# Design review: a helical minibinder against ribosomal protein bS20

The target was the small ribosomal subunit protein bS20 from Parachlamydiales, or possibly one domain of it. Its site was a long, mostly helical surface on which hydrophobic patches lay among many lysines and arginines.

Target sequence: MAKDKAGDKKAPVRRPQAQKRDIQNKKRRLINKSFLSSLRTTLKQFAAAVEKGDKEAITASLKESYSMLDKGAKRGILKLNAASRKKSRLTAQASAKLA

The binder had 79 residues and met the site with two helices.

Starting design: DDDEEELKELLIELFNIIEDIKDNMEETYEEFEKEIEEKKSGGEDEEVEKEMYRQLKKDMKEDMKKIRKKIIKLINILD

A model of the two together, with the target as the first chain:
């Protein structure tokens, strides 16, 4: 009774799994690139709000910026320190006071 | 005044987070290079992907320089 020890056949169908892993890596990088593009846009909106001195726009864009940063950290796209998650709560508090 | 101090702290932290983002993008770019070096059969798709990421990284660095300056300006106004 020939067991499937001794590499009875060529390497298992790991070729499809290695290929699948490559596809997943490319997809992840594409998602990360898309996320970073969106984050860039949000941060530019913040900068524009600061330039205009628009208090409501500053608050709104700062809130959205921290929300996206938290999302990026949770998804593993961004490596941020733990304080960044706390900052999302602080942004909400600041927004309430500025309104 | 406590409200202004909280906002100032958030702006200072955002200023520092921007540096983290820049570092993360450099690390991602280095990962592209390592992956391409490890592949022997082509890497043309990866090279295109790397070049698109390089452009995003360059654009982000330029924008973030401006954003950091505006953050400092706003912090100084709050003082």
């Amino acid at each position: 009774m020939a067991k499937d020890k001794a590499g009875d056949k060529k390497a298992p169908v790991r070729r499809p799994q290695a290929q699948k892993r490559d596809i997943q890596n490319k997809k992840r990088r594409l998602i990360n690139k898309s996320f970073l593009s969106s984050l860039r846009t949000t941060l530019k909106q913040f900068a524009a709000a600061v330039e205009k001195g628009d208090k409501e726009a500053i608050t709104a864009s700062l809130k959205e910026s921290y929300s996206m940063l938290d999302k990026g950290a949770k998804r593993g796209i961004l490596k941020l320190n733990a304080a960044s998650r706390k900052k999302s709560r602080l942004t909400a508090q600041a927004s309430a006071k500025l309104a | 005044d406590d409200d202004e101090e909280e906002l100032k702290e958030l702006l200072i932290e955002l200023f520092n987070i921007i540096e983290d983002i820049k570092d993360n993008m450099e690390e991602t770019y280095e990962e592209f290079e390592k992956e391409i070096e490890e592949k022997k059969s082509g890497g043309e798709d990866e090279e295109v992907e790397k070049e698109m990421y390089r452009q995003l990284k360059k654009d982000m660095k330029e924008d973030m320089k401006k954003i950091r300056k505006k953050i400092i300006k706003l912090i100084n106004i709050l003082d």

All structures and outcomes described here were computed, with each design judged at its predicted interface, and none was measured. Each variant was made from, and compared with, the best design so far, called the template.

## The charged contacts of helix 2

The variant E49Q/K70H ranked far worse than the starting design. Binder Glu49 had formed a salt bridge with target Arg29, while binder Lys70 had paired with target Glu51 and rested on Ala47 and Val50. The variant could not be placed reliably. Losing both charge pairs was a plausible cause, though their effects could not be separated.

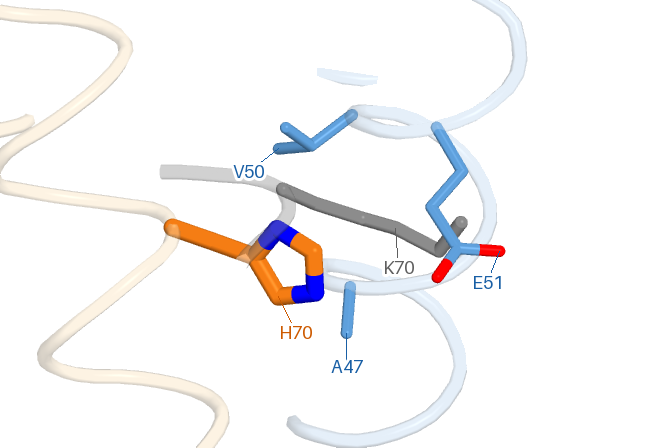
K70H beside target Ala47, Val50 and Glu51, with the old side chain in gray, the new one in orange and target residues in blue. Dashes in these pictures mark polar contacts in a single prediction; the text counts only contacts that most of the models share.

D63E made the modelled interaction much weaker. Binder Asp63 had bridged to both Arg40 and Lys44 of the target, and with glutamate no dependable binding mode emerged. Since the charge was unchanged, the position appeared sensitive to geometry: an extra methylene may have carried the carboxylate out of register with its partners.

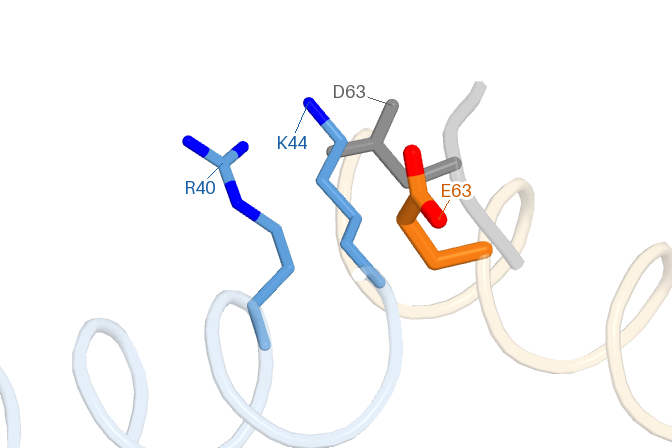
D63E with target Arg40 and Lys44.

## Packing and salt bridges along both helices

F32P/L56G was predicted to be strongly deleterious. In the template, binder Phe32 lay against target Arg29, and binder Leu56 against target Lys33 and Leu36. The variant's position on the target was uncertain. Proline disrupts helical hydrogen bonding and glycine loosens a helix, so these changes may have damaged the fold as well as the packing.

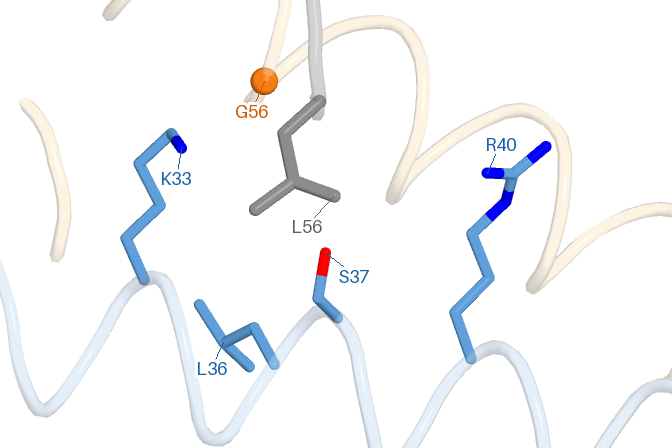
L56G laid onto the template's pose, with target Lys33, Leu36, Ser37 and Arg40.

With E27D/D45S, the design ranked far worse. Binder Glu27 had formed a salt bridge with Lys79 in a target loop, whereas binder Asp45 had only grazed target Lys26. No trustworthy complex was predicted. Aspartate may have been too short to reach Lys79, but the loss of charge at position 45 could also have mattered.

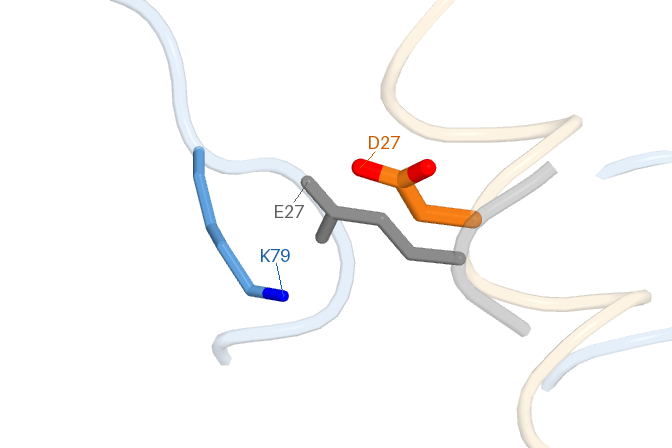
E27D with target Lys79.

L14K/E27K was expected to be a much weaker binder. Binder Leu14 had nestled against target Phe46 and Tyr66, with a backbone hydrogen bond to the latter. The variant found no clear placement. Both changes looked unfavorable, since one put a charge on an aromatic surface and the other replaced the acidic partner of target Lys79 with a like charge.

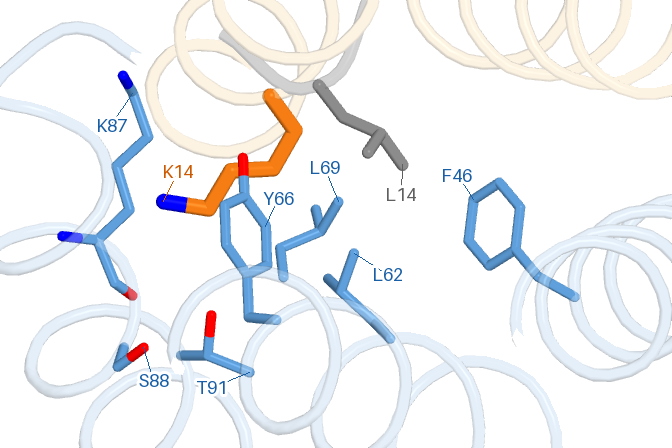
L14K laid onto the template's pose, with target Phe46, Leu62, Tyr66, Leu69, Lys87, Ser88 and Thr91.

The modelled interaction became far weaker with I21E/E27V/Y53R. Binder Ile21 had lightly touched target Leu39, Leu69 and Leu78, and binder Tyr53 had leaned on target Leu36. Placing charges near these leucines while removing the bridge to target Lys79 probably suited the surface poorly, but there was no reliable structure to show it.

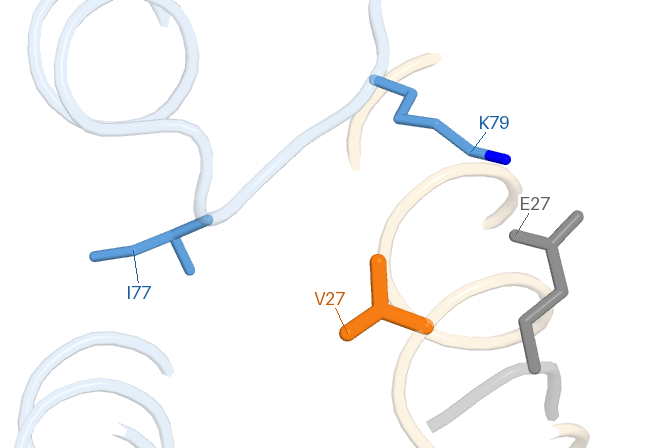
E27V laid onto the template's pose, with target Ile77 and Lys79.

M52P/D59Y/L74N ranked far worse. Binder Met52 had brushed target Lys33, while binder Asp59 and Leu74 had lain against target Arg40 and Ile58, respectively. The new arrangement was unresolved. A proline within helix 2, a lost negative charge or a polar residue at a hydrophobic contact could each have contributed.

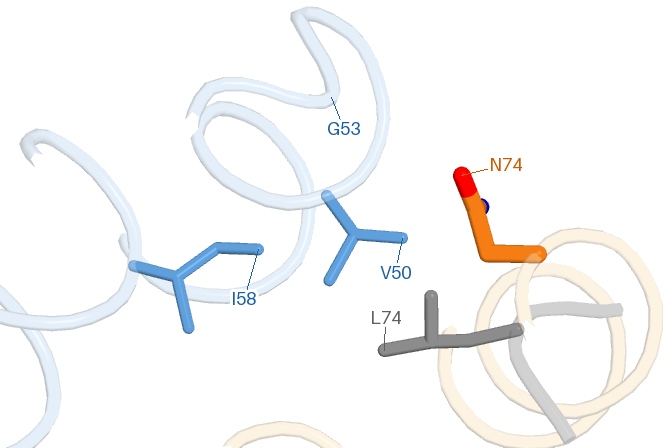
L74N with target Val50, Gly53 and Ile58.

## Around target Arg29 and Glu51

Y53W ranked better than the starting design and became the template. Where the tyrosine had contacted target Leu36, tryptophan lay against target Arg29 and Lys33, whose long side chains probably suited its broader ring. Binder Phe32, Ile36 and Lys39 gained contacts with target Asn32, Arg29 and Asp22, respectively. Meanwhile, binder Leu56 lost its contact with target Lys33, as did binder Met60 with target Leu36.

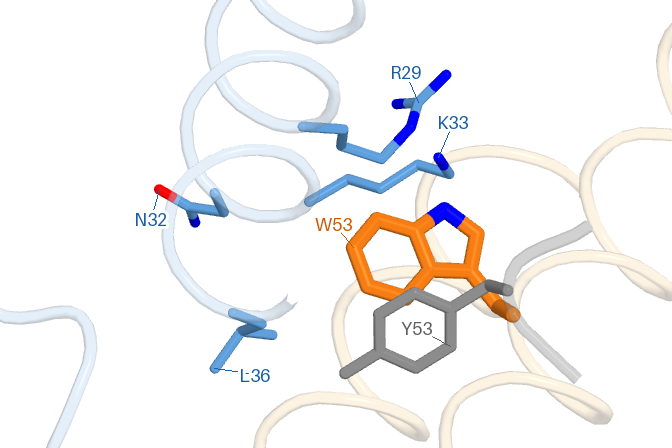
Y53W with target Arg29, Asn32, Lys33 and Leu36.

F32L/E35M was predicted to be highly deleterious. Binder Phe32 had covered target Arg29 and Asn32, and binder Glu35 had touched target Asn25 while pairing with Arg28 and Arg29. The prediction gave no convincing pose. This basic patch may have needed the ring, the acid or both.

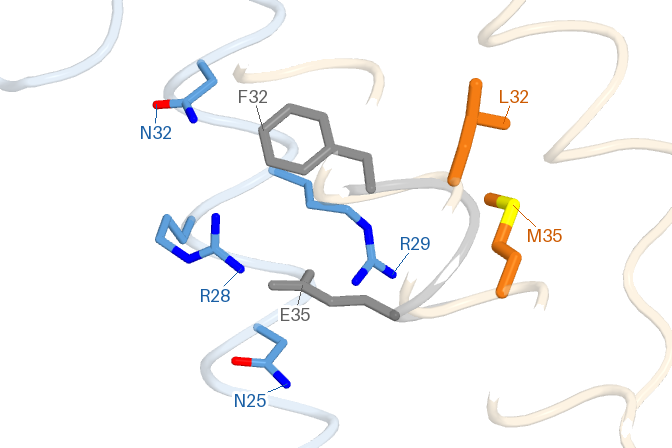
E35M and F32L laid onto the template's pose, with target Asn25, Arg28, Arg29 and Asn32.

K70M weakened the modelled interaction. Methionine kept the packing against target Ala47 and Val50 and touched Glu51, but could not form the lysine's salt bridge to it. That suggested the charge mattered, although other contacts also shifted, including the loss of binder Leu74's contact with target Ile58.

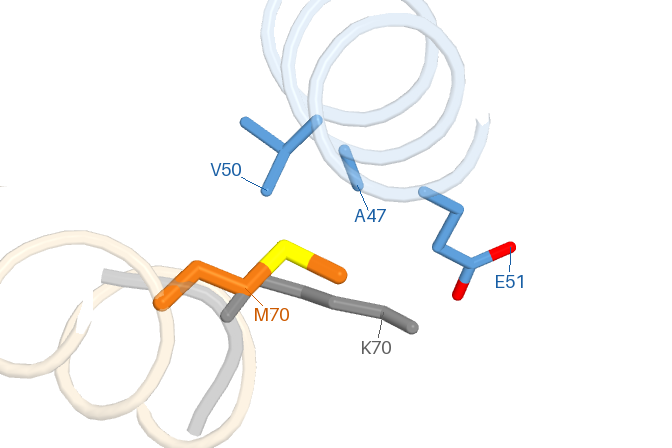
K70M with target Ala47, Val50 and Glu51.

## The hydrophobic patches at target Leu36 and Phe46

T28M/V48K was expected to be a stronger binder, and both changes were carried forward. Binder Thr28 had scarcely reached target Ile77, whereas methionine settled against target Leu36. Binder Glu31 also gained a salt bridge with target Arg28, and binder Trp53 a contact with target Asn32. Position 48 had no consistent target contact before or after, so the longer, nonpolar Met28 was the likelier cause, though it was not tested alone.

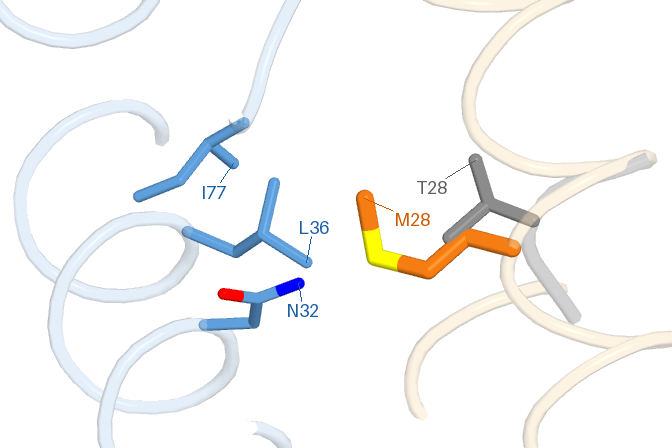
T28M with target Asn32, Leu36 and Ile77.

D2N/E9R/L14F ranked about level with the template and was not kept. Binder Phe14 retained the leucine's contacts with target Phe46 and Tyr66 and added Leu62 and Ser65, while binder Asn2 and Arg9 made no lasting contact. Elsewhere, binder Asp59 gained a bridge to target Arg40, but packing contacts to target Leu36, Leu43 and Leu69 were lost. The gains and losses may have cancelled.

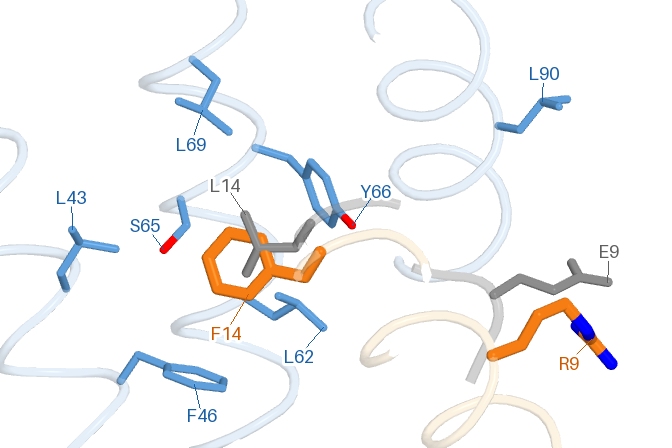
L14F and E9R with target Leu43, Phe46, Leu62, Ser65, Tyr66, Leu69 and Leu90.

I12T/L56F/D79Q strengthened the modelled interaction and became the template. Binder Leu56 had contacted only target Leu36, whereas phenylalanine spanned Lys33, Leu36 and Ser37. Binder Thr12 reached target Leu90, where isoleucine had made no steady contact, and binder position 79 remained unengaged. Some packing on target Arg29 and Asn32 was lost. Wider coverage by the ring plausibly helped, but its share could not be separated from the other changes.

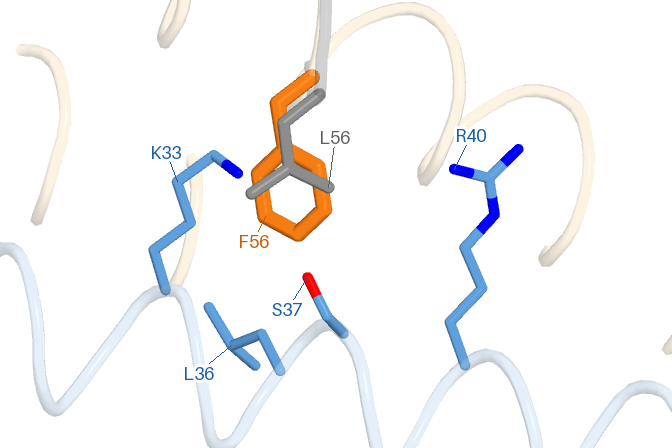
L56F with target Lys33, Leu36, Ser37 and Arg40.

## Target Tyr66 and the basic flanks

E9K/E49R/D59F ranked far worse. Binder Glu9 had rested on target Ala94, binder Glu49 had paired with target Arg29, and binder Asp59 had skimmed target Arg40. The variant could not be positioned with confidence. Removing three acids and adding two bases probably worked against so positive a target, particularly opposite Arg29.

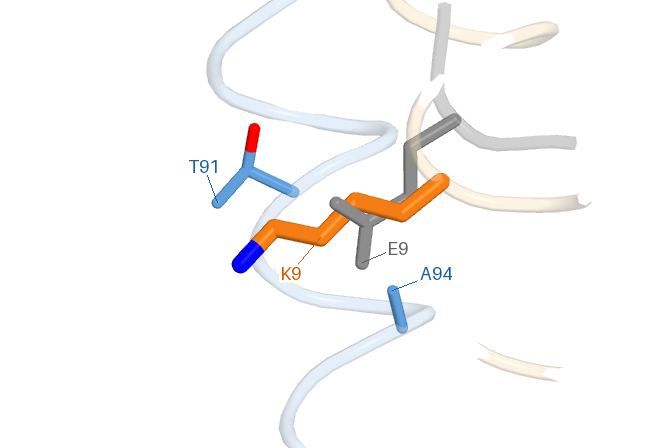
E9K laid onto the template's pose, with target Thr91 and Ala94.

I17L was predicted to be neutral, so the template kept isoleucine. Both side chains lay against target Tyr66 and Leu69, and leucine exchanged a contact with target Ala83 for one with Leu80. The position seemed to accept either aliphatic shape.

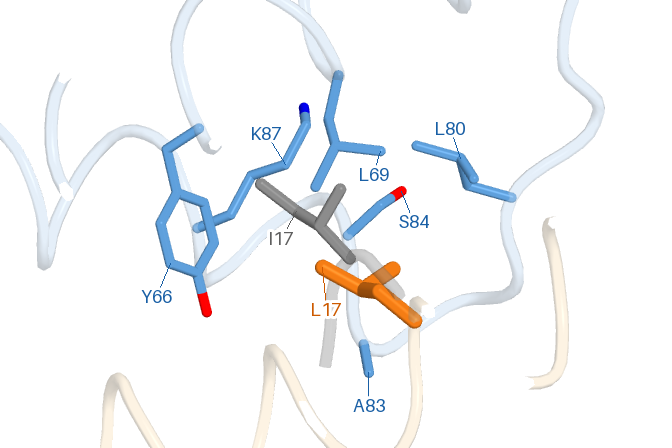
I17L with target Tyr66, Leu69, Leu80, Ala83, Ser84 and Lys87.

E13R left the modelled interaction about the same and was not adopted. Arginine still lay along target Tyr66 and Lys87, but it lost the glutamate's hydrogen bond to Tyr66 and brought a positive charge close to Lys87. The contacts did not explain why this was tolerated.

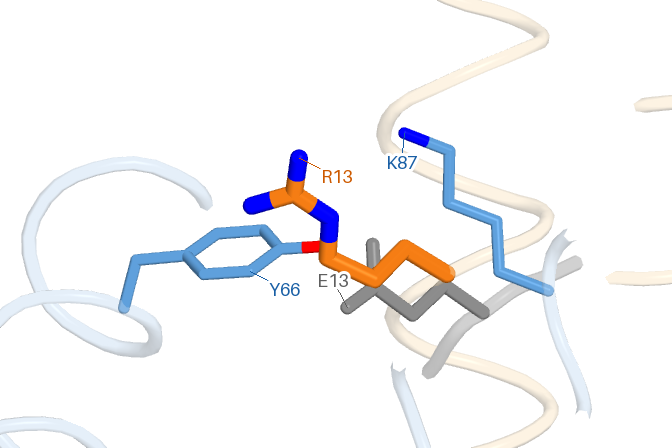
E13R with target Tyr66 and Lys87.

E49K/M60W was expected to be a far weaker binder. Binder Lys49 made no stable contact in place of the salt bridge to target Arg29. Binder Trp60 kept the methionine's contact with target Arg40, and both packed against target Leu36 and hydrogen-bonded to its backbone. The charge reversal was the likelier culprit, but binder Met28 also lost its contact with Leu36, so crowding by tryptophan remained possible.

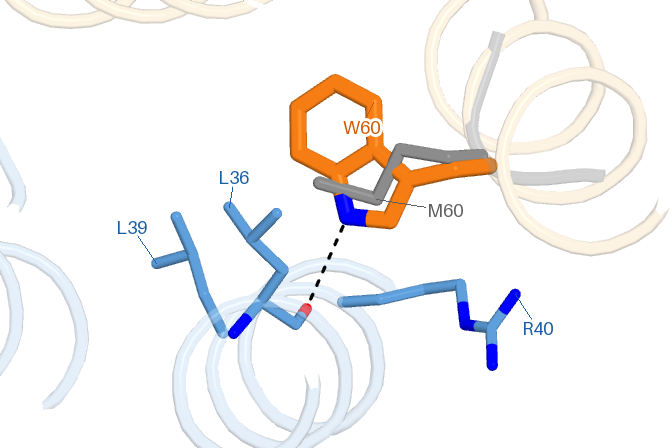
M60W with target Leu36, Leu39 and Arg40, the old binder laid onto the new pose.

## The whole interface

The best design combined Y53W, T28M/V48K and I12T/L56F/D79Q. It ranked far better than the start, and its interface was predicted with confidence.

Final design: DDDEEELKELLTELFNIIEDIKDNMEEMYEEFEKEIEEKKSGGEDEEKEKEMWRQFKKDMKEDMKKIRKKIIKLINILQ

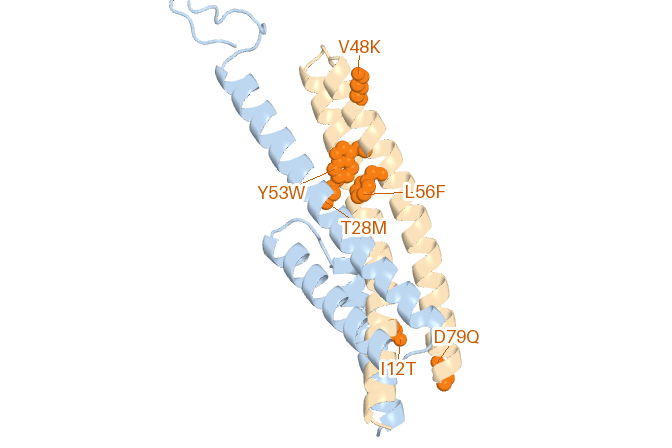
The final complex, with the target in pale blue, the binder in pale orange and side chains that differ from the start as orange spheres.

The predictions favored large nonpolar side chains over the target stretch from Arg29 to Ser37. Binder Trp53 had the clearest support, while Met28 and Phe56 arrived alongside other changes. A second hydrophobic group, binder Leu10, Leu11, Leu14, Ile17, Ile67 and Ile71, covered the surface around target Phe46 and Tyr66. There, position 17 tolerated leucine, and position 14 tolerated phenylalanine within a combined variant.

Around this packing, the predictions favored complementary charges. Single changes supported keeping binder Asp63 against target Arg40 and Lys44, where even glutamate ranked far worse, and binder Lys70 against target Glu51. Binder Glu27 paired with target Lys79, and binder Glu35 and Glu49 with target Arg29. Every variant that replaced one of these glutamates ranked far worse, although none was changed alone.

The features to avoid, inferred mostly from combined changes, were broken salt bridges, proline or glycine within the helices, and charged or polar residues facing the hydrophobic patches. Added positive charge was tolerated at binder positions 13 and 48, but the predictions favored keeping the acids that paired directly with the target's basic residues.